Reading a nanobody interface with a DUF1493 family protein

The target, a DUF1493 family protein: MNLAPNFPEDPVMQQLLQLLHEEIGLPKHKTLRLQTSINFDLGCNGAEAKQLVEALEQDFAVDLGDYDAYRYFHPPVFDVFLKRRAKGRGDKVPLTIGMLYLAIKTHSWDTQTLENLS

The starting nanobody: AVQLQASGGGFVQPGGSLRLSCAASGFKFRIAILNWFRQAPGKEREFVSEILIGSGSTYYADSVKGRFTISRDNSKNTVYLQMNSLRAEDTATYYCAKVLINSSNNRVPAYWGQGTQVTVSS

Co-folded model of the target and the binder:
């Protein structure tokens, strides 16, 4: 995989990239940027996202705070089929590598702060 | 739950060798940062070696460079410390730890295993 020149070269980014590789896979021939979205650009689905978020909490000690999975991912197919959660059908916001990196560095999830990284 | 079990300690003469093992479970091994620390009687715990499991990158305290080698076996979720050319000052309890990096970029040993005793006596 190729990384844009402004990519952090610290152990936290190395851990995050390894996690992304293991859980969703990373493209070998595309350049990753901090703005690369795991949900739109890398195709991470709700099941894979659940594993990533569990790792944020368990392996990186991130306080999940106001994290809301339905803001970024569709609910499981059977829940959508049964119409159990209306908010899971709304527009989705990009969840970027940069947002994950900052959440790990600060050990907290604050949606407004993370999404203002642009 | 995070478990780290260090083993392989013992008695050895100066100039001898030992290999320590740290069996790990309860966390995603391949993304972890694992350290060896040691504590001699009456002293504070001190850093010995670190491995970033994902990349394989390694780091050593100056006092052990060239004599100690940290390594990993991903198939066994195990980290090793090969200790060569042992000296009396290497006598200590050795600990394996899972490390987090805090917001100030400091390493924080967040989870500790039980120690294993290494005694180097002339």
């Amino acid at each position: 995989m190729n990384l844009a020149p402004n990519f952090p070269e610290d152990p936290v980014m190395q851990q995050l990239l390894q996690l992304l590789h293991e859980e969703i896979g990373l493209p070998k021939h595309k350049t990753l940027r901090l703005q690369t979205s795991i949900n739109f650009d890398l195709g991470c689905n709700g099941a894979e996202a659940k594993q990533l978020v569990e790792a944020l909490e368990q392996d990186f000690a991130v306080d999940l705070g106001d994290y809301d999975a339905y803001r970024y991912f569709h609910p499981p197919v059977f829940d959508v089929f049964l119409k159990r959660r209306a908010k899971g059908r709304g527009d989705k916001v990009p969840l970027t590598i940069g947002m994950l990196y900052l959440a790990i560095k600060t050990h907290s999830w604050d949606t407004q702060t993370l999404e203002n990284l642009s | 739950a995070v478990q780290l079990q260090a083993s392989g300690g013992g008695f050895v003469q100066p100039g001898g060798s030992l290999r320590l093992s740290c069996a790990a479970s309860g966390f995603k091994f391949r993304i972890a940062i694992l350290n060896w620390f040691r504590q001699a009687p009456g002293k504070e715990r001190e850093f010995v070696s670190e491995i970033l499991i994902g990349s394989g990158s390694t780091y050593y305290a100056d006092s052990v460079k060239g004599r100690f080698t940290i390594s990993r076996d991903n198939s066994k979720n195990t980290v090793y410390l090969q200790m060569n050319s042992l000296r009396a000052e290497d006598t200590a309890t050795y600990y394996c730890a899972k490390v987090l990096i805090n917001s100030s970029n400091n390493r924080v040993p967040a989870y500790w295993g039980q120690g294993t005793q290494v005694t180097v006596s002339s």

The site is mostly helical. It combines the target's nonpolar Pro11, Val12, Leu19 and Phe60 with polar Gln14, Gln15 and Gln18, acidic Glu22, Glu23 and Asp59, and a stretch bearing Lys105 and His107. The binder meets it with its three variable loops, CDR1, CDR2 and CDR3. Residues are numbered sequentially along each chain, without an antibody scheme.

All structures are computed, as is every verdict on whether a swap helps, harms or maintains binding; nothing is measured. Each trial alters the working design, the best binder so far, and is compared with it.

Trial 1. What does Lys28Arg do in CDR1?

Prediction: It far outperforms the starting design in silico and is carried forward. Lys28 forms a salt bridge with target Glu23 and rests against Leu19, Ala55 and Asp59. Arginine gives up Leu19 but keeps the rest, adding a salt bridge to Asp59 and hydrogen bonds to Gln51. Its broad guanidinium group probably links more of these polar partners than lysine's amine can.

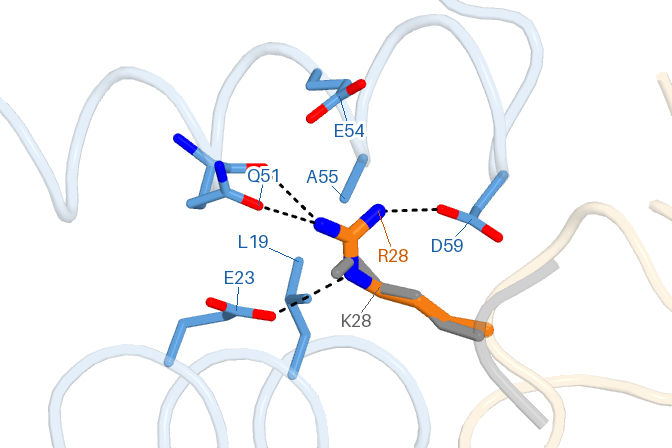
Lys28Arg with target Glu23, Gln51 and Asp59; close-ups show the old side chain in gray, the new in orange and target residues in blue. These views use one predicted model apiece and draw its polar contacts as dashes; the text goes by what most predictions agree on, which may be fewer bonds.

Trial 2. How does Arg107Leu fare in CDR3?

Prediction: The variant greatly underperforms the working design. Binder Arg107 only grazes target Pro11, yet with leucine the nanobody cannot be placed reliably. So slight a contact does not explain the loss.

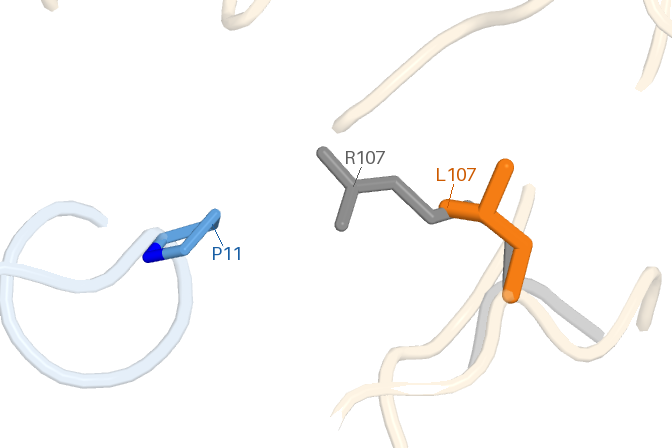
Arg107Leu beside target Pro11.

Trial 3. What follows from Arg28Tyr in CDR1?

Prediction: Tyrosine underperforms by a wide margin, and the modelled complex becomes uncertain. Arg28 pairs with target Glu23 and Asp59, and a neutral ring cannot replace those salt bridges, which is a likely cause.

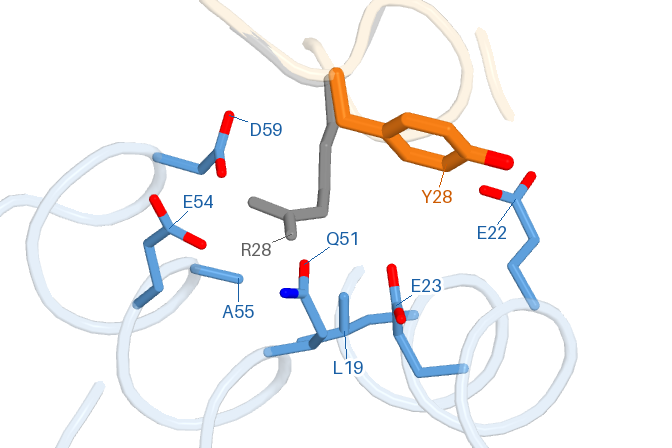
Arg28Tyr overlaid on the earlier pose, with target Glu23, Gln51 and Asp59.

Trial 4. What happens when Ile31Val in CDR1 joins Leu100Gln in CDR3?

Prediction: Together they underperform heavily, leaving no dependable pose. Binder Ile31 nestles against target Gln18, Leu19, Asp59 and Phe60, while Leu100 lies against target Phe60 and His107. Shortening one and making the other polar may loosen the packing around Phe60, though their effects cannot be separated here.

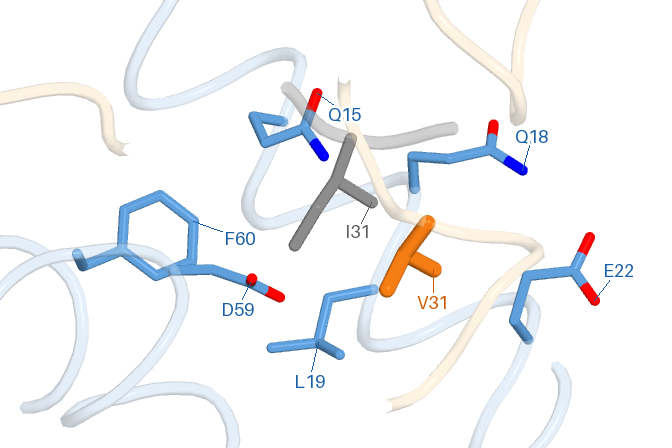
Ile31Val among target Gln18, Leu19, Asp59 and Phe60.

Trial 5. How do Leu100Gln and Asn105Asp behave together in CDR3?

Prediction: In silico, the pair falls far behind the working design, with no clear placement on the target. Glutamine brings an amide where leucine met target Phe60. Binder Asn105 hydrogen-bonds to target Lys105, so aspartate might seem a natural partner, but any benefit it offers fails to show in this combination.

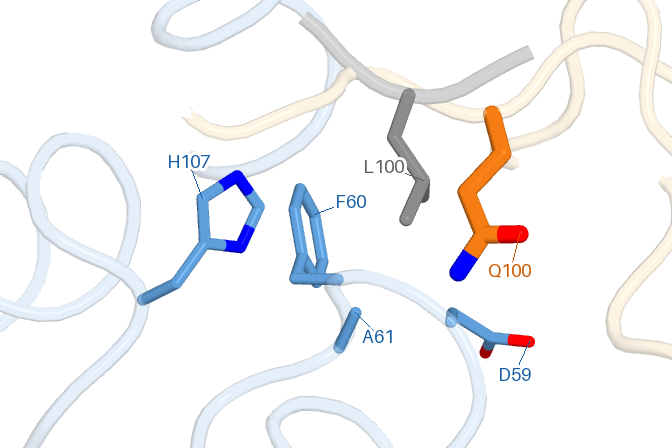
Leu100Gln with target Phe60 and His107.

Trial 6. What about Leu100Lys alone?

Prediction: This swap also underperforms severely, and its binding geometry is unresolved. Here the loss belongs to position 100 alone. A charged, flexible lysine is presumably a poor substitute for leucine against the rings of target Phe60 and His107.

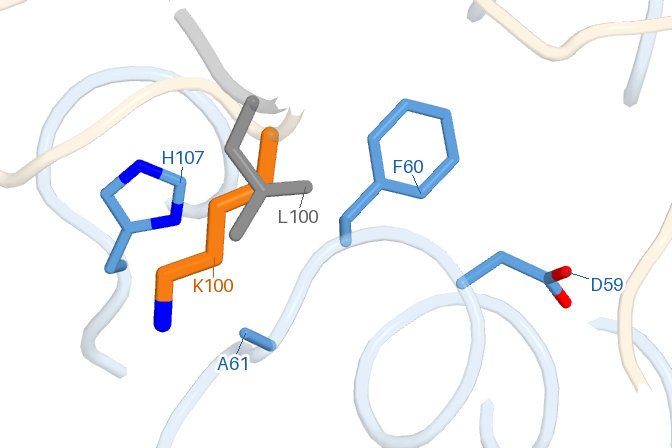
Leu100Lys overlaid on the earlier pose, with target Phe60 and His107.

Trial 7. What is the effect of Ala32Asn in CDR1?

Prediction: It roughly matches the working design and is not adopted. Alanine scarcely reaches target Gln15, whereas asparagine hydrogen-bonds to target Asp59. The new bond may only repay the cost of taking polar groups out of water.

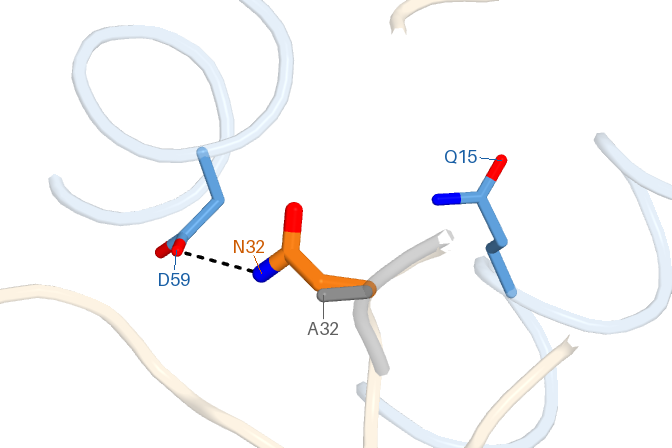
Ala32Asn with target Gln15 and Asp59.

Trial 8. How does Phe27Arg in CDR1 compare?

Prediction: The two designs are about level in silico, so Phe27 stays. Phenylalanine brushes target Asp59, while arginine gains a hydrogen bond to target Gln51 and a salt bridge to Glu54. Meanwhile, binder Arg28 loses its backbone hydrogen bond to Asp59, and binder Lys98 trades a hydrogen bond to that residue's backbone for a salt bridge. The gains and losses appear to cancel.

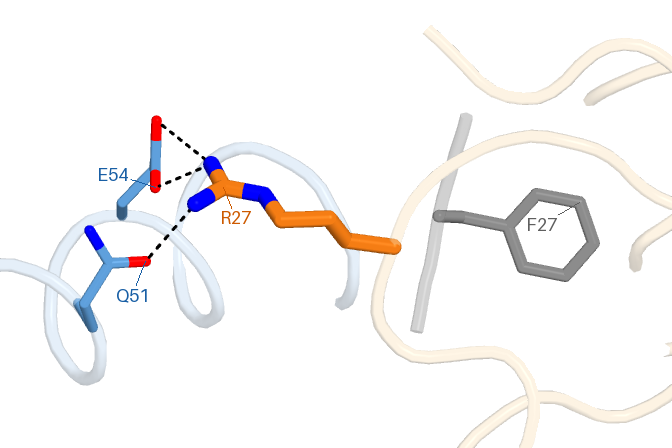
Phe27Arg with target Gln51 and Glu54, the old binder overlaid on the new pose.

Trial 9. What comes of Ser55Ile in CDR2?

Prediction: Isoleucine underperforms sharply and yields no trustworthy complex. In the working design, Ser55 makes only glancing contact with target Gln14. A bulky nonpolar branch might fit badly beside that polar residue, but the contacts do not settle the cause.

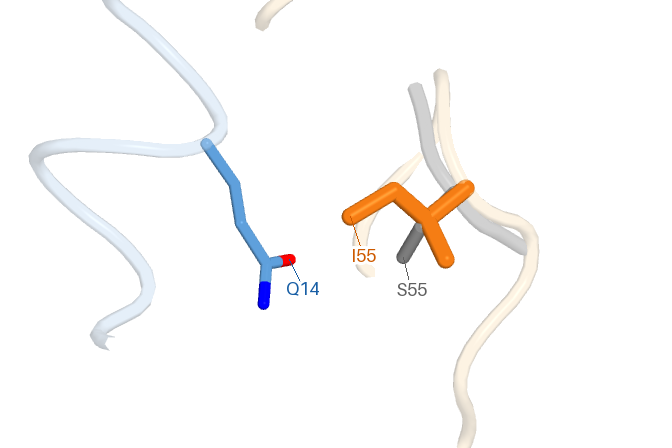
Ser55Ile overlaid on the earlier pose, with target Gln14.

Trial 10. Where do Leu100Ile and Asn105Gly in CDR3 leave the design?

Prediction: They leave it far below the working design, its pose in doubt. Isoleucine is nonpolar like leucine, but branches closer to the backbone and may fit target Phe60 and His107 less well. Glycine removes the side chain at a position that hydrogen-bonds to target Lys105. Either swap, or both, could be responsible.

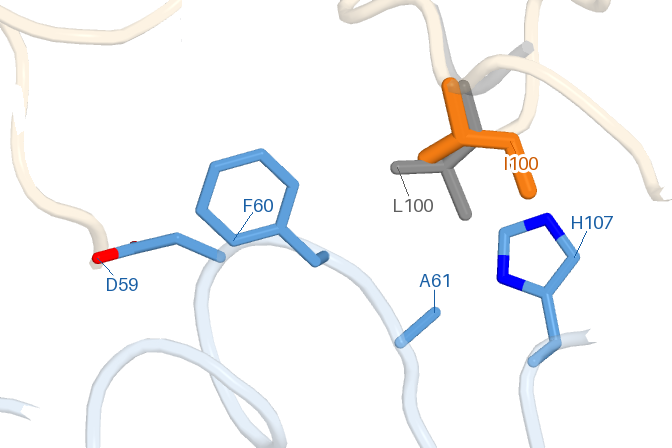
Leu100Ile with target Phe60 and His107.

Trial 11. What does Lys98Asn change in CDR3?

Prediction: Computed performance holds about steady, and the working design keeps lysine. Lys98 hydrogen-bonds to the backbone of target Asp59, whereas asparagine finds no lasting partner on the target. That bond therefore seems dispensable.

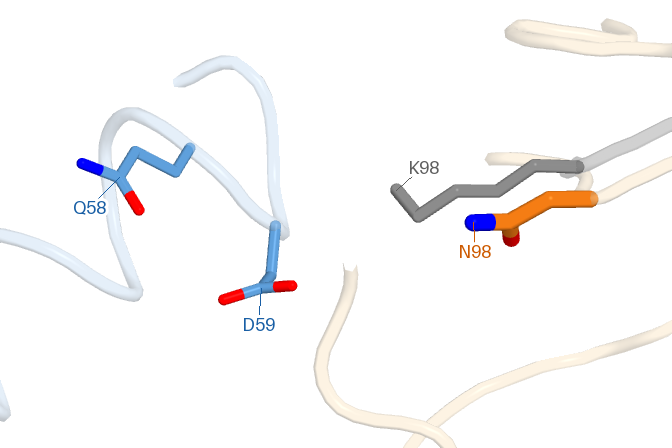
Lys98Asn with target Gln58 and Asp59.

Trial 12. How does Arg28Lys in CDR1 fare alongside Asn105Leu in CDR3?

Prediction: The combination greatly underperforms and cannot be positioned with confidence. Lysine undoes the swap of trial 1, which brought the salt bridge to target Asp59 and the bonds to Gln51. Leucine's side chain cannot hydrogen-bond to target Lys105, but the reversal alone might account for the loss.

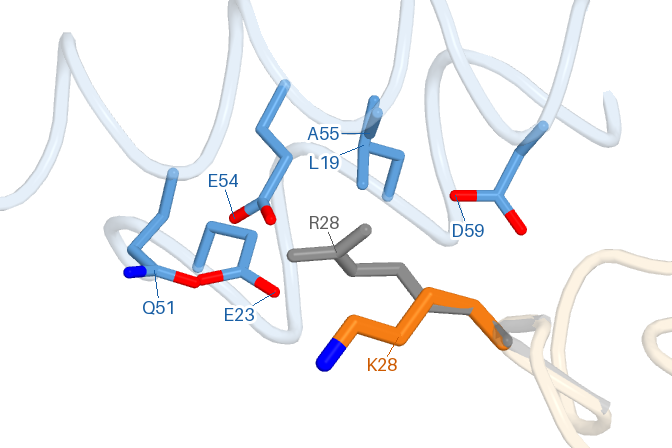
Arg28Lys overlaid on the earlier pose, with target Glu23, Gln51 and Asp59.

Trial 13. What results from Arg30Ser in CDR1 with Leu100Ile in CDR3?

Prediction: This variant underperforms by a long way in silico. Ser30 replaces arginine's packing against target Glu22 with a hydrogen bond. Ile100 loses leucine's hold on target Phe60 and merely skims Ala61 and His107. Binder Arg28 gains a salt bridge to target Glu22 but loses a hydrogen bond to Gln51 and its packing with Ala55, and binder Lys98 releases the backbone of target Asp59. Poorer packing at Phe60 is a plausible cause, though neither swap is tested alone.

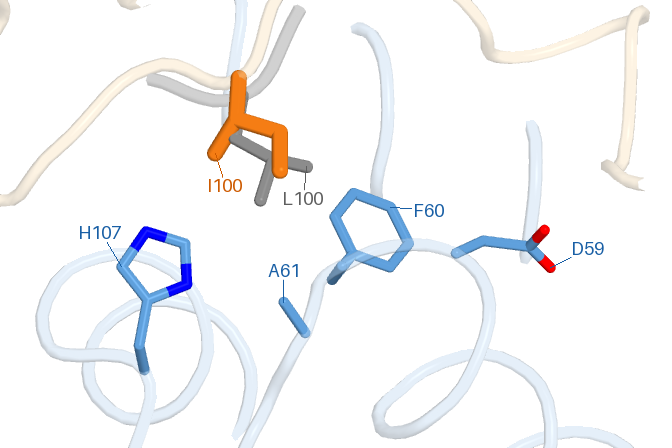
Leu100Ile with target Phe60, Ala61 and His107.

Trial 14. What do Arg28Leu and Ile31Thr do together in CDR1?

Prediction: They underperform drastically, and no convincing pose emerges. Leucine cannot reproduce arginine's salt bridges to target Glu23 and Asp59, and threonine offers less nonpolar surface than isoleucine to target Leu19 and Phe60. Both mismatches may contribute.

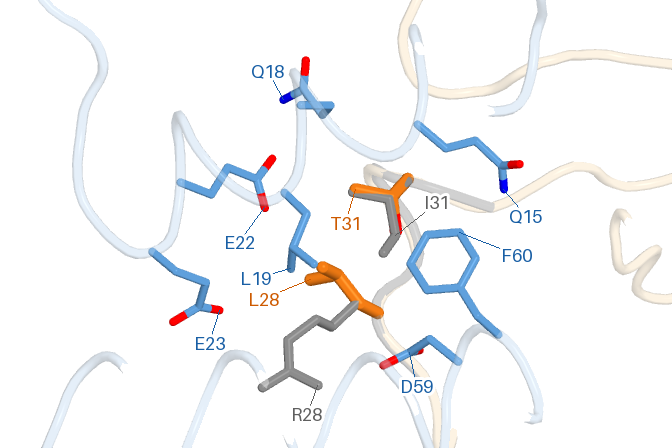
Ile31Thr and Arg28Leu overlaid on the earlier pose, with target Leu19, Glu23, Asp59 and Phe60.

Trial 15. How do Arg30Tyr in CDR1 and Ser104Gly in CDR3 fare?

Prediction: The pair outperforms the working design in silico, and both swaps are carried forward. Where Arg30 leans on target Glu22, tyrosine also covers Gln18 and hydrogen-bonds to Glu23. Binder position 104 has no persistent target contact before or after, but its neighbor Ser103 now packs against target Lys105. The ring and hydroxyl may suit the helix surface, and glycine may let CDR3 settle closer, so the credit cannot be assigned to either alone.

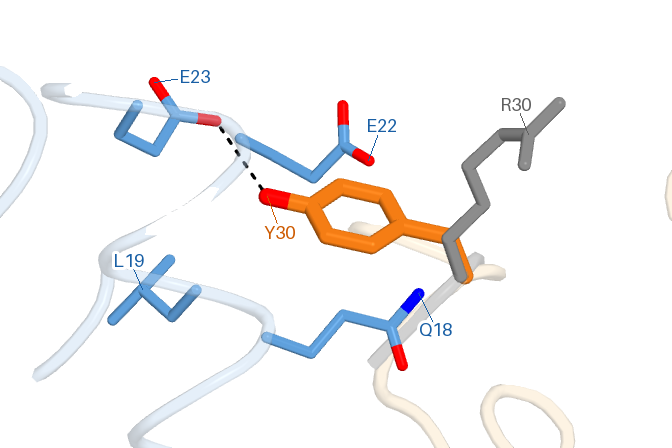
Arg30Tyr with target Gln18, Leu19, Glu22 and Glu23.

Trial 16. What happens with Gly54Pro in CDR2?

Prediction: Proline outperforms glycine and enters the working design. Gly54 hardly meets target Gln18, whereas the proline ring sits against both Gln15 and Gln18. Binder Tyr30 also gains packing with target Leu19, as does binder Leu52 with target Gln14. Added surface and a stiffer loop may together improve the fit.

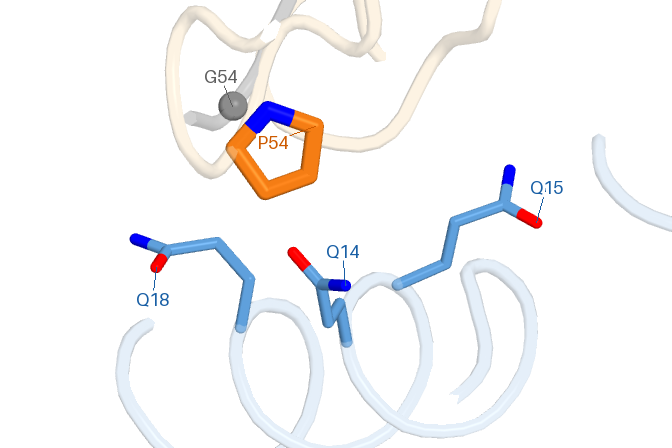
Gly54Pro with target Gln14, Gln15 and Gln18.

Trial 17. What is the effect of Leu52Phe in CDR2?

Prediction: It performs about the same in silico, and leucine is retained. Both side chains lie against target Pro11 and Gln14. Phenylalanine reaches Gln15 too, but binder Ser55 loses a hydrogen bond to Gln14, perhaps offsetting the extra packing.

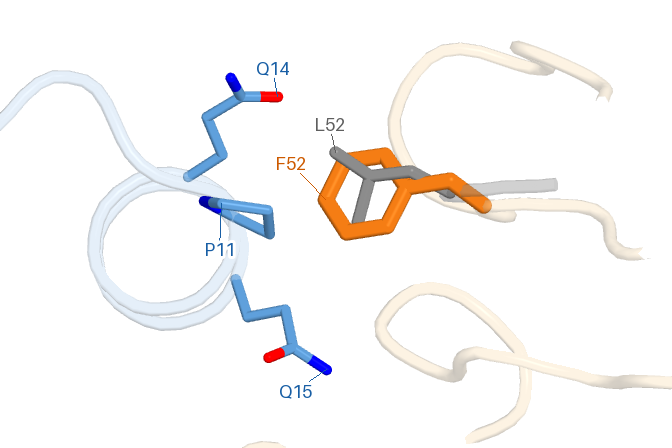
Leu52Phe with target Pro11, Gln14 and Gln15.

The best design overall is that of trial 16, carrying Lys28Arg, Arg30Tyr, Gly54Pro and Ser104Gly. It far outperforms the start in silico, and its interface is predicted with confidence.

Its sequence: AVQLQASGGGFVQPGGSLRLSCAASGFRFYIAILNWFRQAPGKEREFVSEILIPSGSTYYADSVKGRFTISRDNSKNTVYLQMNSLRAEDTATYYCAKVLINSGNNRVPAYWGQGTQVTVSS

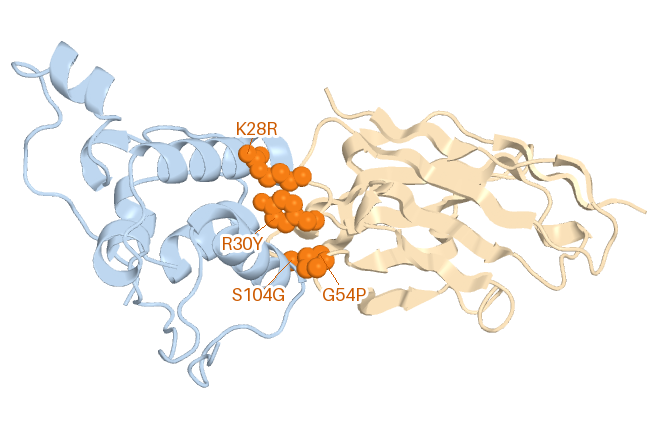
The final complex, with the target in pale blue, the binder in pale orange and side chains that differ from the start as orange spheres.

Against this target, the predictions favor arginine at binder position 28, where in the final model it bridges target Glu23, Glu54 and Asp59 and hydrogen-bonds to Gln51. Positive charge alone seems insufficient, since lysine does much worse. They also favor well-shaped nonpolar side chains around target Phe60, supplied by binder Ile31 and Leu100, although Ile31 is only ever changed alongside another residue.

Along the target helix from Gln14 to Glu23, the models prefer the rings of binder Pro54 and Tyr30, the latter tested together with Gly104. In CDR3, Ile101 covers target Pro11 and Val12, while Ser103 and Asn105 hydrogen-bond to target Lys105, though no trial isolates their worth.

The predictions argue against tyrosine or lysine at binder position 28, lysine at 100, isoleucine at 55 and leucine at 107, and every combination that replaces Leu100 fares badly too. Positions 27, 32, 52 and 98 tolerate the swaps tried without gaining from them. An extra contact need not raise predicted affinity, and a residue with little contact is not necessarily free to change.